# Side-chain substitutions in an antibody Fv modelled against a Pseudomonas transcriptional regulator

The target was a Pseudomonas transcriptional regulator, possibly a single domain of it: MSTPLIVNSRQAFQANVIAGASANWMLHPGIQFRVQEEAQAQGIALRLEPQAVSRSQLYRALELRFERPQDFACCYLFLDPERALVIWQALPPNPDSAVLESLETAALSLAGLECLAPAPSSAIVRPCT

The starting binder was an antibody Fv: VH: QVQLQESGPGLVKPSETLSLTCTVSGGSIRNRVLTWIRQPPGKGLEWIGYILFFEFPYYNPSLKSRVTISVDTSKSQFSLKLSSVTAADTAVYYCATDLDTDSLLDFYLDVWGHGTTVTVSS VL: DIQMTQSPSSVSASVGDRVTITCRASQGKKIPVAWYQQKPGKAPKLLIYATNNLQSGVPSRFSGSGSGTDFTLTISSLQPEDFATYYCQQVYSPPYTFGQGTKVEIK

The two are predicted to dock like this:
Amino acid sequence: MSTPLIVNSRQAFQANVIAGASANWMLHPGIQFRVQEEAQAQGIALRLEPQAVSRSQLYRALELRFERPQDFACCYLFLDPERALVIWQALPPNPDSAVLESLETAALSLAGLECLAPAPSSAIVRPCT
Amino acid sequence: QVQLQESGPGLVKPSETLSLTCTVSGGSIRNRVLTWIRQPPGKGLEWIGYILFFEFPYYNPSLKSRVTISVDTSKSQFSLKLSSVTAADTAVYYCATDLDTDSLLDFYLDVWGHGTTVTVSS
Amino acid sequence: DIQMTQSPSSVSASVGDRVTITCRASQGKKIPVAWYQQKPGKAPKLLIYATNNLQSGVPSRFSGSGSGTDFTLTISSLQPEDFATYYCQQVYSPPYTFGQGTKVEIK
Repeated sequence: MSTPLIVNSRQAFQANVIAGASANWMLHPGIQFRVQEEAQAQGIALRLEPQAVSRSQLYRALELRFERPQDFACCYLFLDPERALVIWQALPPNPDSAVLESLETAALSLAGLECLAPAPSSAIVRPCT
Repeated sequence: QVQLQESGPGLVKPSETLSLTCTVSGGSIRNRVLTWIRQPPGKGLEWIGYILFFEFPYYNPSLKSRVTISVDTSKSQFSLKLSSVTAADTAVYYCATDLDTDSLLDFYLDVWGHGTTVTVSS
Repeated sequence: DIQMTQSPSSVSASVGDRVTITCRASQGKKIPVAWYQQKPGKAPKLLIYATNNLQSGVPSRFSGSGSGTDFTLTISSLQPEDFATYYCQQVYSPPYTFGQGTKVEIK
């Protein structure tokens, strides 16, 4: 039985992605990063279940992408079959931790979820206000 | 306060495209699930599809290849196109939108247009 | 796709009667259901959302309930303005299908 590896830290997620393995990093109930293939390309996806995102947040994400295309041109937004919001970015070849952190930061910024990014000294996660 | 009104031709020839417009007044078209429903004469309601935020449509699989729903935000309108119509597409067509809510869960149709009758006939 | 089966297809009742309309979903768990009232020549009007929540402006004689795949609309004391056709709708998984309708007629 194939089950995705669930991890609870940025470091564990990034280690798995660098190794070419599949992993799900659970940031908050209903909010995760995961490795996800789209259109023959491997990428990382920030996935927000419908109960974890508001219409205002989704609309704001679409506005940001329109207003700041240079900052978010590589972010693809869609709703998946379970109606979760997905922000997907293709992985470059041989990604390192700095690249991965940049992709994670862009996705969280587009979603208005910067407060969920781990601080260097903290594992505490708060909802954005 | 949001009000919906359907408009479009009442008579459409078979094999042509049915095209309807719903005009939204008294409130914003933003952040709403914009839905089309139809009701054939003497029959029940049939859900056609919706569009969310101008970019996320979902169509009834029974109609999927023939249906397009689109939004014109500058006119506060959304539209239905149904191609290759037959007599079976004769119905009252309603536009509707959901509760004024910030939730992405469960789209309940709170506001309905008055309906417009479309007859498909030679 | 989830099919919604309503029963009865019609009911004949008098003012003051208690009327119960049922709707069954073909599959699923914890399905949210809406109930609509439609009078001849008019658009449907939302009565109940999320299975048991009364929409603003709807009289308290209307109530909804559900268990598993079985859902009920109840009118506790029928009034003259309640003679109409009633539809359930599942709002769980698109396509968001309606039941076939139940006509409530004056006896």

The site comprised a largely helical stretch of the target from Pro50 to Leu62, together with the strands and turn from Phe78 to Arg83. In the starting model, VH CDR-H3 gathered around target Arg55, while CDR-H2 lay against target Leu58, Tyr59 and Leu62.

All structures and binding effects described here were computed, and none was measured. Each round modified the baseline, the best design up to that point, and was compared with it. Numbering is sequential along each chain, and residues without a VH or VL label belong to the target.

## 1. VH L104K and F107K

With VH L104K and F107K, predicted binding was greatly weakened relative to the baseline. In CDR-H3, VH Leu104 had packed against Pro50, Val53, Ser54, Arg55 and Leu58, and VH Phe107 against Arg55. The variant gave no reliable pose. Placing two positive charges near an arginine, one in a largely nonpolar niche, was probably unfavorable.

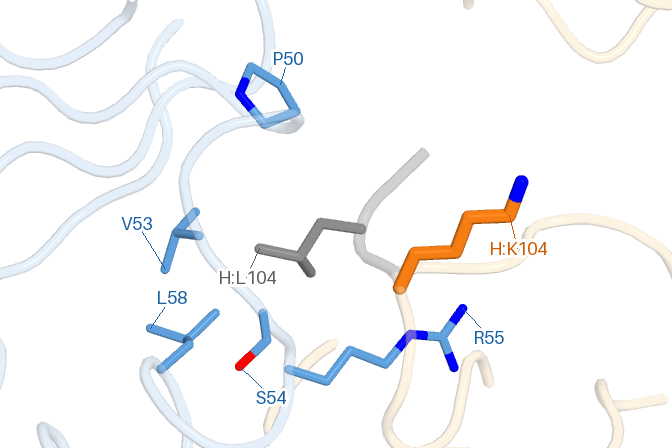
VH L104K is overlaid on the earlier pose, with the old side chain gray, the new one orange, and target Pro50, Val53, Ser54, Arg55 and Leu58 blue. These views use one predicted model apiece and draw its polar contacts as dashes; a bond that most other predictions lack is treated as absent in the text.

## 2. VH F53Y and D98P

VH F53Y and D98P made the Fv, by prediction, a far poorer binder than the baseline. VH Phe53 of CDR-H2 had rested on Arg55, Leu58, Tyr59 and Leu62, while VH Asp98 of CDR-H3 formed a salt bridge with Arg55. The variant could not be placed with confidence. Proline cannot pair with arginine and constrains the backbone, although the added tyrosine hydroxyl may also have suited the hydrophobic patch poorly.

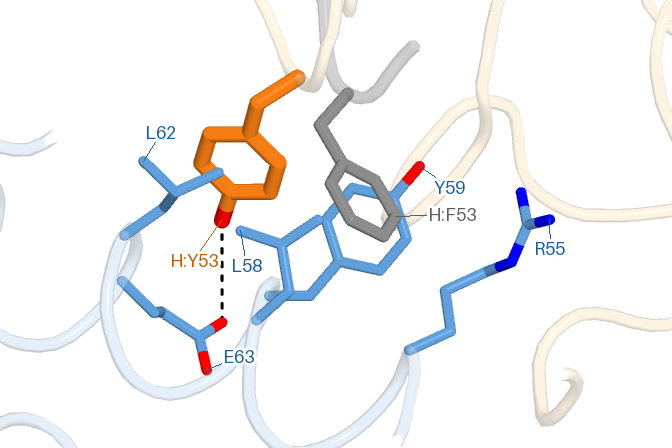
VH F53Y is shown with target Arg55, Leu58, Tyr59 and Leu62.

## 3. VH L52R and F107G

According to the prediction, the VH L52R and F107G variant bound far worse than the baseline. VH Leu52 of CDR-H2 had only grazed Leu79, and VH Phe107 had lain against Arg55. No dependable complex emerged. Arginine may have been repelled by nearby Arg83, while glycine removed the aromatic ring and perhaps loosened CDR-H3.

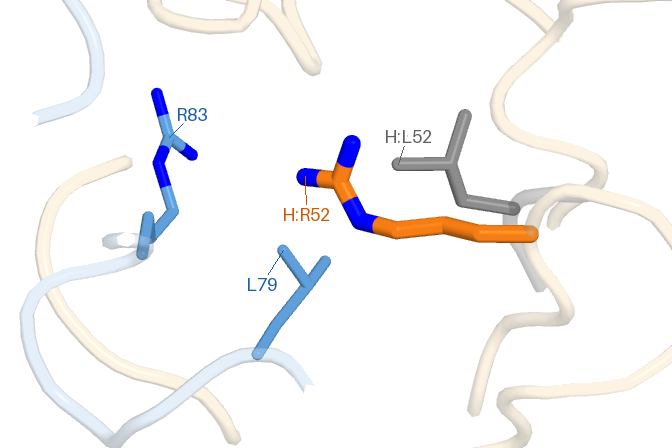
VH L52R is shown beside target Leu79 and Arg83.

## 4. VH L104V and D106T

On substitution of VH L104V and D106T, computed binding fell far below the baseline, and the pose became uncertain. Valine is hydrophobic but shorter than leucine, and may not have filled the niche of VH Leu104 between Pro50, Val53 and Leu58. VH Asp106 had made no persistent target contact, though it might have supported the shape of CDR-H3.

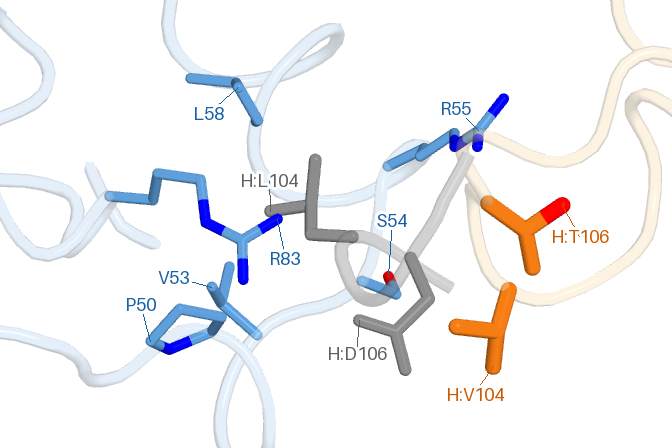
VH L104V and D106T are overlaid on the earlier pose, near target Pro50, Val53, Arg55, Leu58 and Arg83.

## 5. VH N31D and L52W

The Fv carrying VH N31D and L52W was predicted to be a much poorer binder than the baseline. VH Asn31 of CDR-H1 had made a backbone hydrogen bond to Arg55, which aspartate could in principle retain, and VH Leu52 had scarcely reached Leu79. With no trustworthy pose for the variant, crowding by the bulky tryptophan remained only a conjecture.

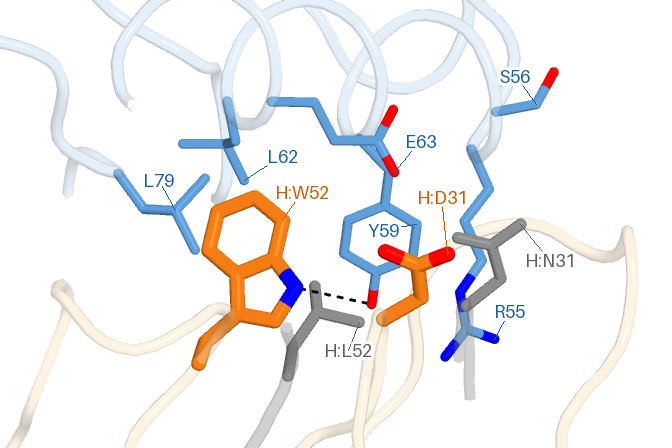
VH N31D and L52W are shown with target Arg55, Ser56, Tyr59 and Leu79.

## 6. VH V33Q and T101D

The prediction had the VH V33Q and T101D variant binding far less well than the baseline. VH Val33 of CDR-H1 and VH Thr101 of CDR-H3 had each brushed Arg55, and the variant had no well-defined placement. Such slight contacts did not explain the loss, but an additional acid near Arg55 was evidently no guarantee of improvement.

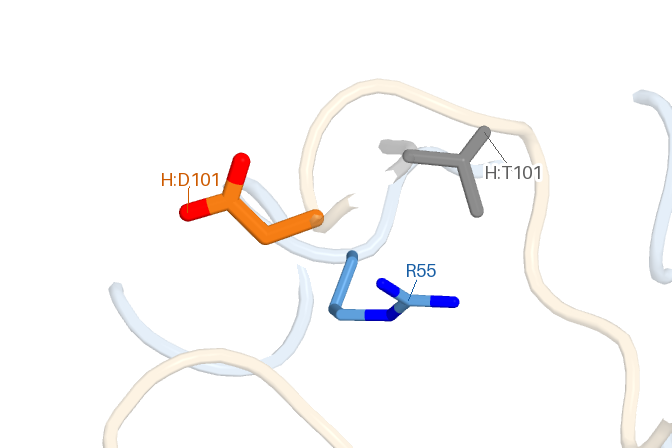
VH T101D is shown beside target Arg55.

## 7. VL V91I and S93K

With VL V91I and S93K, predicted binding improved relative to the baseline. Neither CDR-L3 position had previously held a steady contact. VL Ile91 now made a backbone hydrogen bond to Arg83, and VL Lys93 lightly touched Glu82, a complementary charge, without forming a salt bridge.

Elsewhere, VH Phe56 gained packing on Leu77, VH Tyr58 on Pro81, and VH Leu105 a backbone hydrogen bond to Arg83, while VH Leu104 lost Leu58. The benefit plausibly came from closer seating against the target's strands and turn. Both substitutions were carried forward.

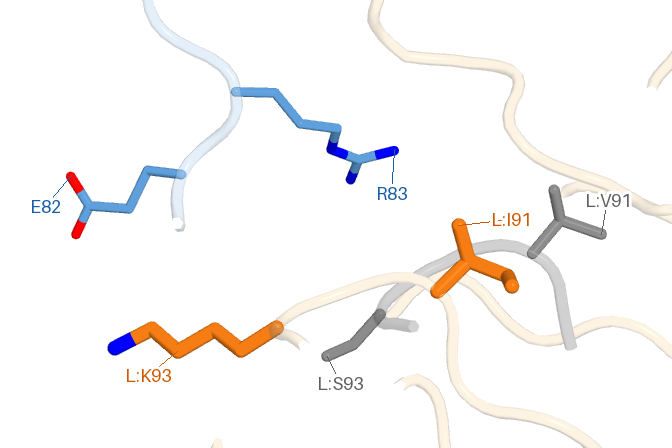
VL V91I and S93K are shown with target Glu82 and Arg83.

## 8. VH F56E and L104V

VH F56E and L104V yielded what was expected to be a far poorer binder than the new baseline. VH Phe56 of CDR-H2 had covered Leu58, Leu62, Leu77, Phe78 and Leu79, and VH Leu104 had contacted Pro50, Val53, Arg55 and Leu79. No convincing pose was obtained. Burying glutamate in this hydrophobic patch would be costly, although L104V, also present in round 4, may have contributed.

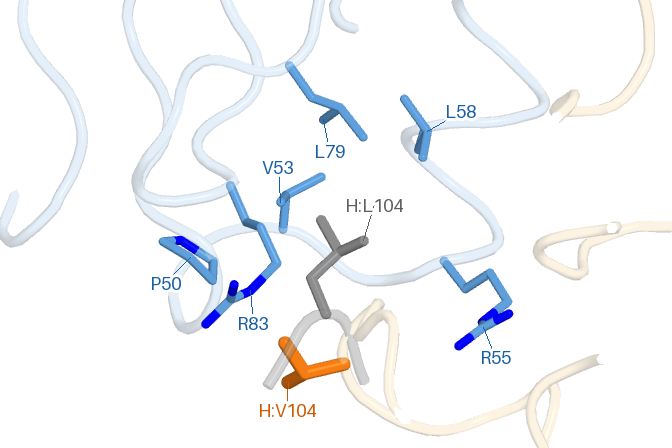
VH L104V is shown with target Pro50, Val53, Arg55 and Leu79.

## 9. VH Y58F and D102Y

According to the prediction, the VH Y58F and D102Y variant bound much worse than the baseline, and its position was unresolved. VH Tyr58 of CDR-H2 had packed on Pro81, as phenylalanine presumably could. VH Asp102 of CDR-H3 had hydrogen-bonded to Ser54 and Ser56 and to the backbone of Arg55 and Ser56. A small carboxylate suits the exposed amides at the start of a helix, making its replacement the likelier cause.

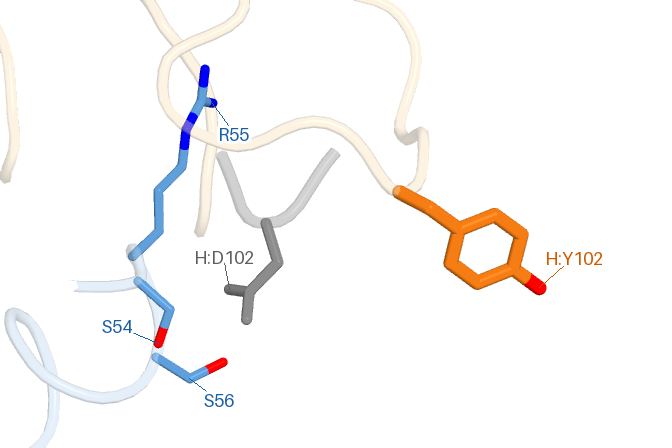
VH D102Y is overlaid on the earlier pose beside target Ser54, Arg55 and Ser56.

## 10. VH V33I and L104Q

After VH V33I and L104Q, modelled binding was greatly weakened relative to the baseline. Isoleucine modestly enlarged VH Val33, at the margin of Arg55, whereas glutamine brought a polar amide among Pro50, Val53 and Leu79. The complex could not be modelled reliably. Lysine, valine and glutamine at VH 104 had now all accompanied large losses, suggesting a need for both the shape and the hydrophobicity of leucine, though none was tested alone.

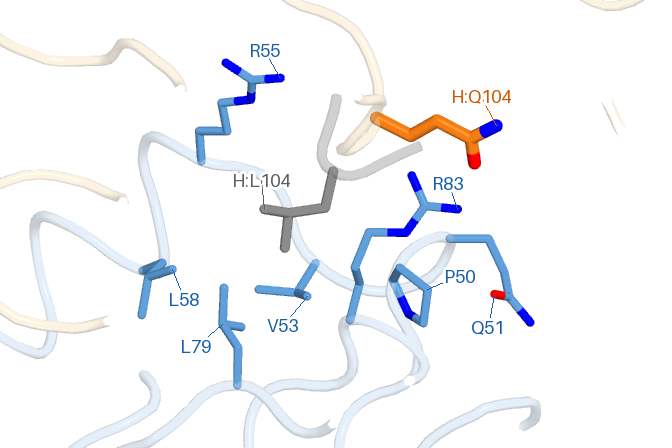
VH L104Q is overlaid on the earlier pose among target Pro50, Val53, Arg55 and Leu79.

## 11. VH D102L and D106N

With VH D102L and D106N in place, the Fv was predicted to be a far poorer binder than the baseline. A leucine side chain could not reproduce the hydrogen bonds of VH Asp102 around Ser54 and Ser56. VH Asp106 had by then acquired a backbone hydrogen bond to Arg55, which asparagine might have preserved. The pose was again uncertain and, as in round 9, loss of the VH 102 carboxylate was the simpler explanation.

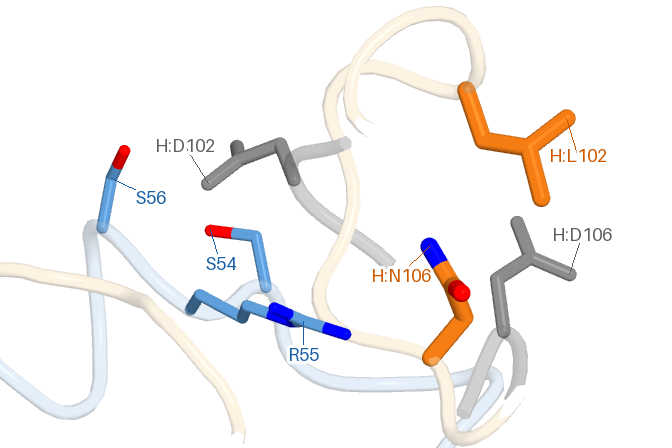
VH D102L and D106N are overlaid on the earlier pose beside target Ser54, Arg55 and Ser56.

## 12. VH F56I and Y58A

The prediction indicated that the VH F56I and Y58A variant bound worse than the baseline. VH Ile56 kept Leu58 and Leu79 but lost the packing that phenylalanine had made on Leu62, Leu77 and Phe78. VH Ala58 no longer reached Pro81, and VL Pro94 lost that contact too. New CDR-H3 contacts with Ser54, Arg55 and Arg83 apparently did not compensate for shrinking both CDR-H2 side chains.

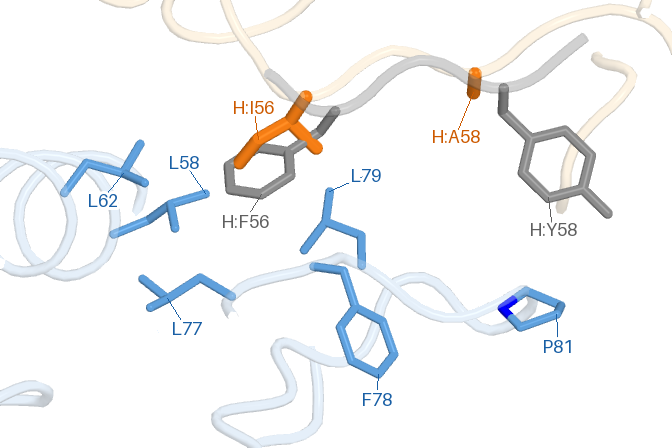
VH F56I and Y58A are shown with target Leu58, Leu62, Leu77, Phe78, Leu79 and Pro81.

## 13. VH L105E and VL P94A

With VH L105E and VL P94A, predicted binding improved greatly relative to the baseline. In CDR-H3, VH Glu105 retained the leucine's packing on Pro50 and Gln51, though not its backbone hydrogen bond to Arg83 in this model. In CDR-L3, VL Ala94 still packed on Pro81 and added a hydrogen bond between the two backbones, using an amide hydrogen that proline lacks.

VH Leu104 gained Ser54 and a backbone bond to Arg83, and VL Lys93 packed on Pro81, while VH Phe53 lost Leu62. The freed amide offered an attractive explanation, but glutamate may also have suited the arginine-bearing surface. Both substitutions entered the baseline.

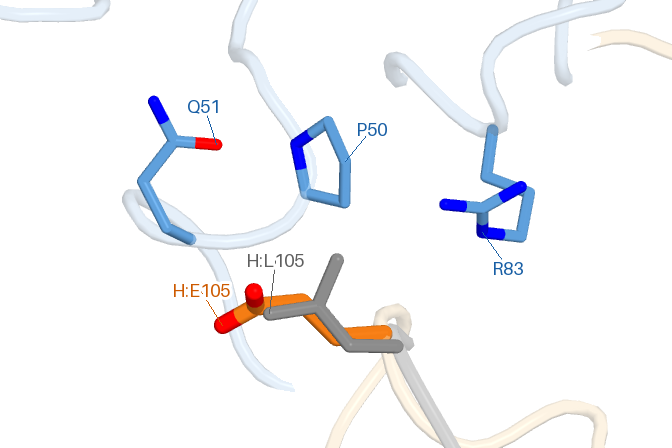
VH L105E is shown with target Pro50, Gln51 and Arg83.

## 14. VH F56I and Y58N

VH F56I and Y58N gave a binder predicted to be better than the baseline. VH Ile56 preserved packing on Leu58, Leu62, Phe78 and Leu79, losing only Leu77. VH Asn58 exchanged the tyrosine's packing on Asp80 and Pro81 for a hydrogen bond to the backbone of Leu79. VH Arg30 gained packing on Tyr59, and VH Phe53 recovered Leu62.

The contrast with round 12 suggested that asparagine secured the strand where alanine could not, although the baseline had also changed in between. Both substitutions were retained.

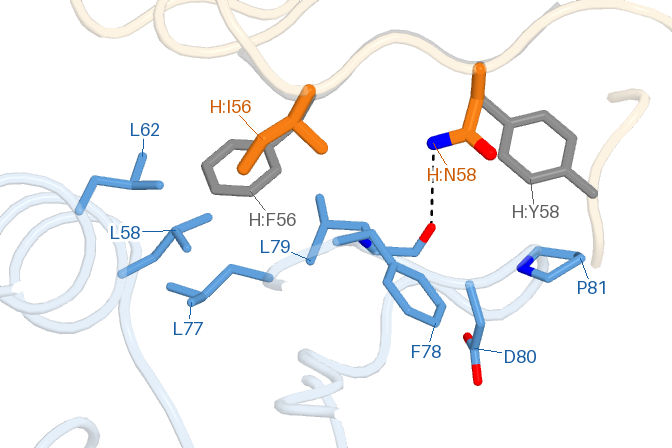
VH F56I and Y58N are shown with target Leu58, Leu62, Phe78, Leu79, Asp80 and Pro81.

## 15. VH F53N and F107W

According to the prediction, the VH F53N and F107W variant bound worse than the baseline. VH Asn53 kept only Tyr59, giving up Arg55, Leu58 and Leu62. VH Phe107 had come to rest on Arg83, and tryptophan extended this packing to Leu79. However, VH Arg30 lost Tyr59 and VH Ile56 lost Phe78. Reduced coverage of the helix probably outweighed the added tryptophan contact.

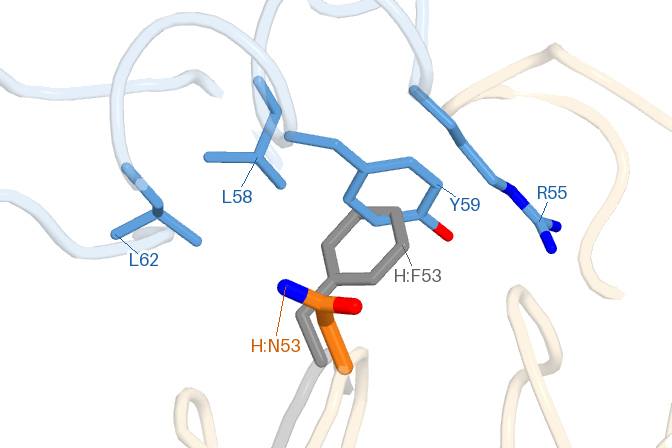
VH F53N is shown with target Arg55, Leu58, Tyr59 and Leu62.

## The resulting design and the preferences of the target

The best design was that of round 14, carrying VH F56I, Y58N and L105E with VL V91I, S93K and P94A. It had a confidently modelled interface and was predicted to bind far better than the starting Fv.

Its sequence was: VH: QVQLQESGPGLVKPSETLSLTCTVSGGSIRNRVLTWIRQPPGKGLEWIGYILFFEIPNYNPSLKSRVTISVDTSKSQFSLKLSSVTAADTAVYYCATDLDTDSLEDFYLDVWGHGTTVTVSS VL: DIQMTQSPSSVSASVGDRVTITCRASQGKKIPVAWYQQKPGKAPKLLIYATNNLQSGVPSRFSGSGSGTDFTLTISSLQPEDFATYYCQQIYKAPYTFGQGTKVEIK

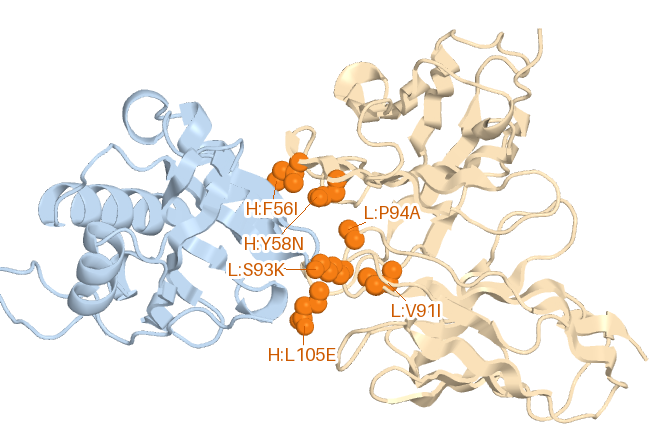
The final complex is shown with the target pale blue, the binder pale orange, and side chains differing from the start as orange spheres.

Because substitutions came in pairs, the preferences of individual positions remained inferences. Around Arg55, the predictions favored aspartate at VH 98 for the salt bridge, aspartate at VH 102 for the start of the helix, and leucine at VH 104 for the adjoining niche. The patch formed by Leu58, Leu62, Phe78 and Leu79 was best served by phenylalanine at VH 53 and a substantial hydrophobe, phenylalanine or isoleucine, at VH 56.

Along Leu79 to Arg83, the predictions favored hydrogen bonds involving the backbone, with asparagine at VH 58, alanine at VL 94 and isoleucine at VL 91. They also accommodated lysine at VL 93 near Glu82, glutamate at VH 105, and the aromatic VH Phe107 and VL Tyr96 against Arg83. They argued against removing the aspartates at VH 98 and 102, shortening VH Leu104, placing polar or charged side chains at VH 53, 56 or 104, and introducing bulk at VH 52 or positive charge beside Arg55.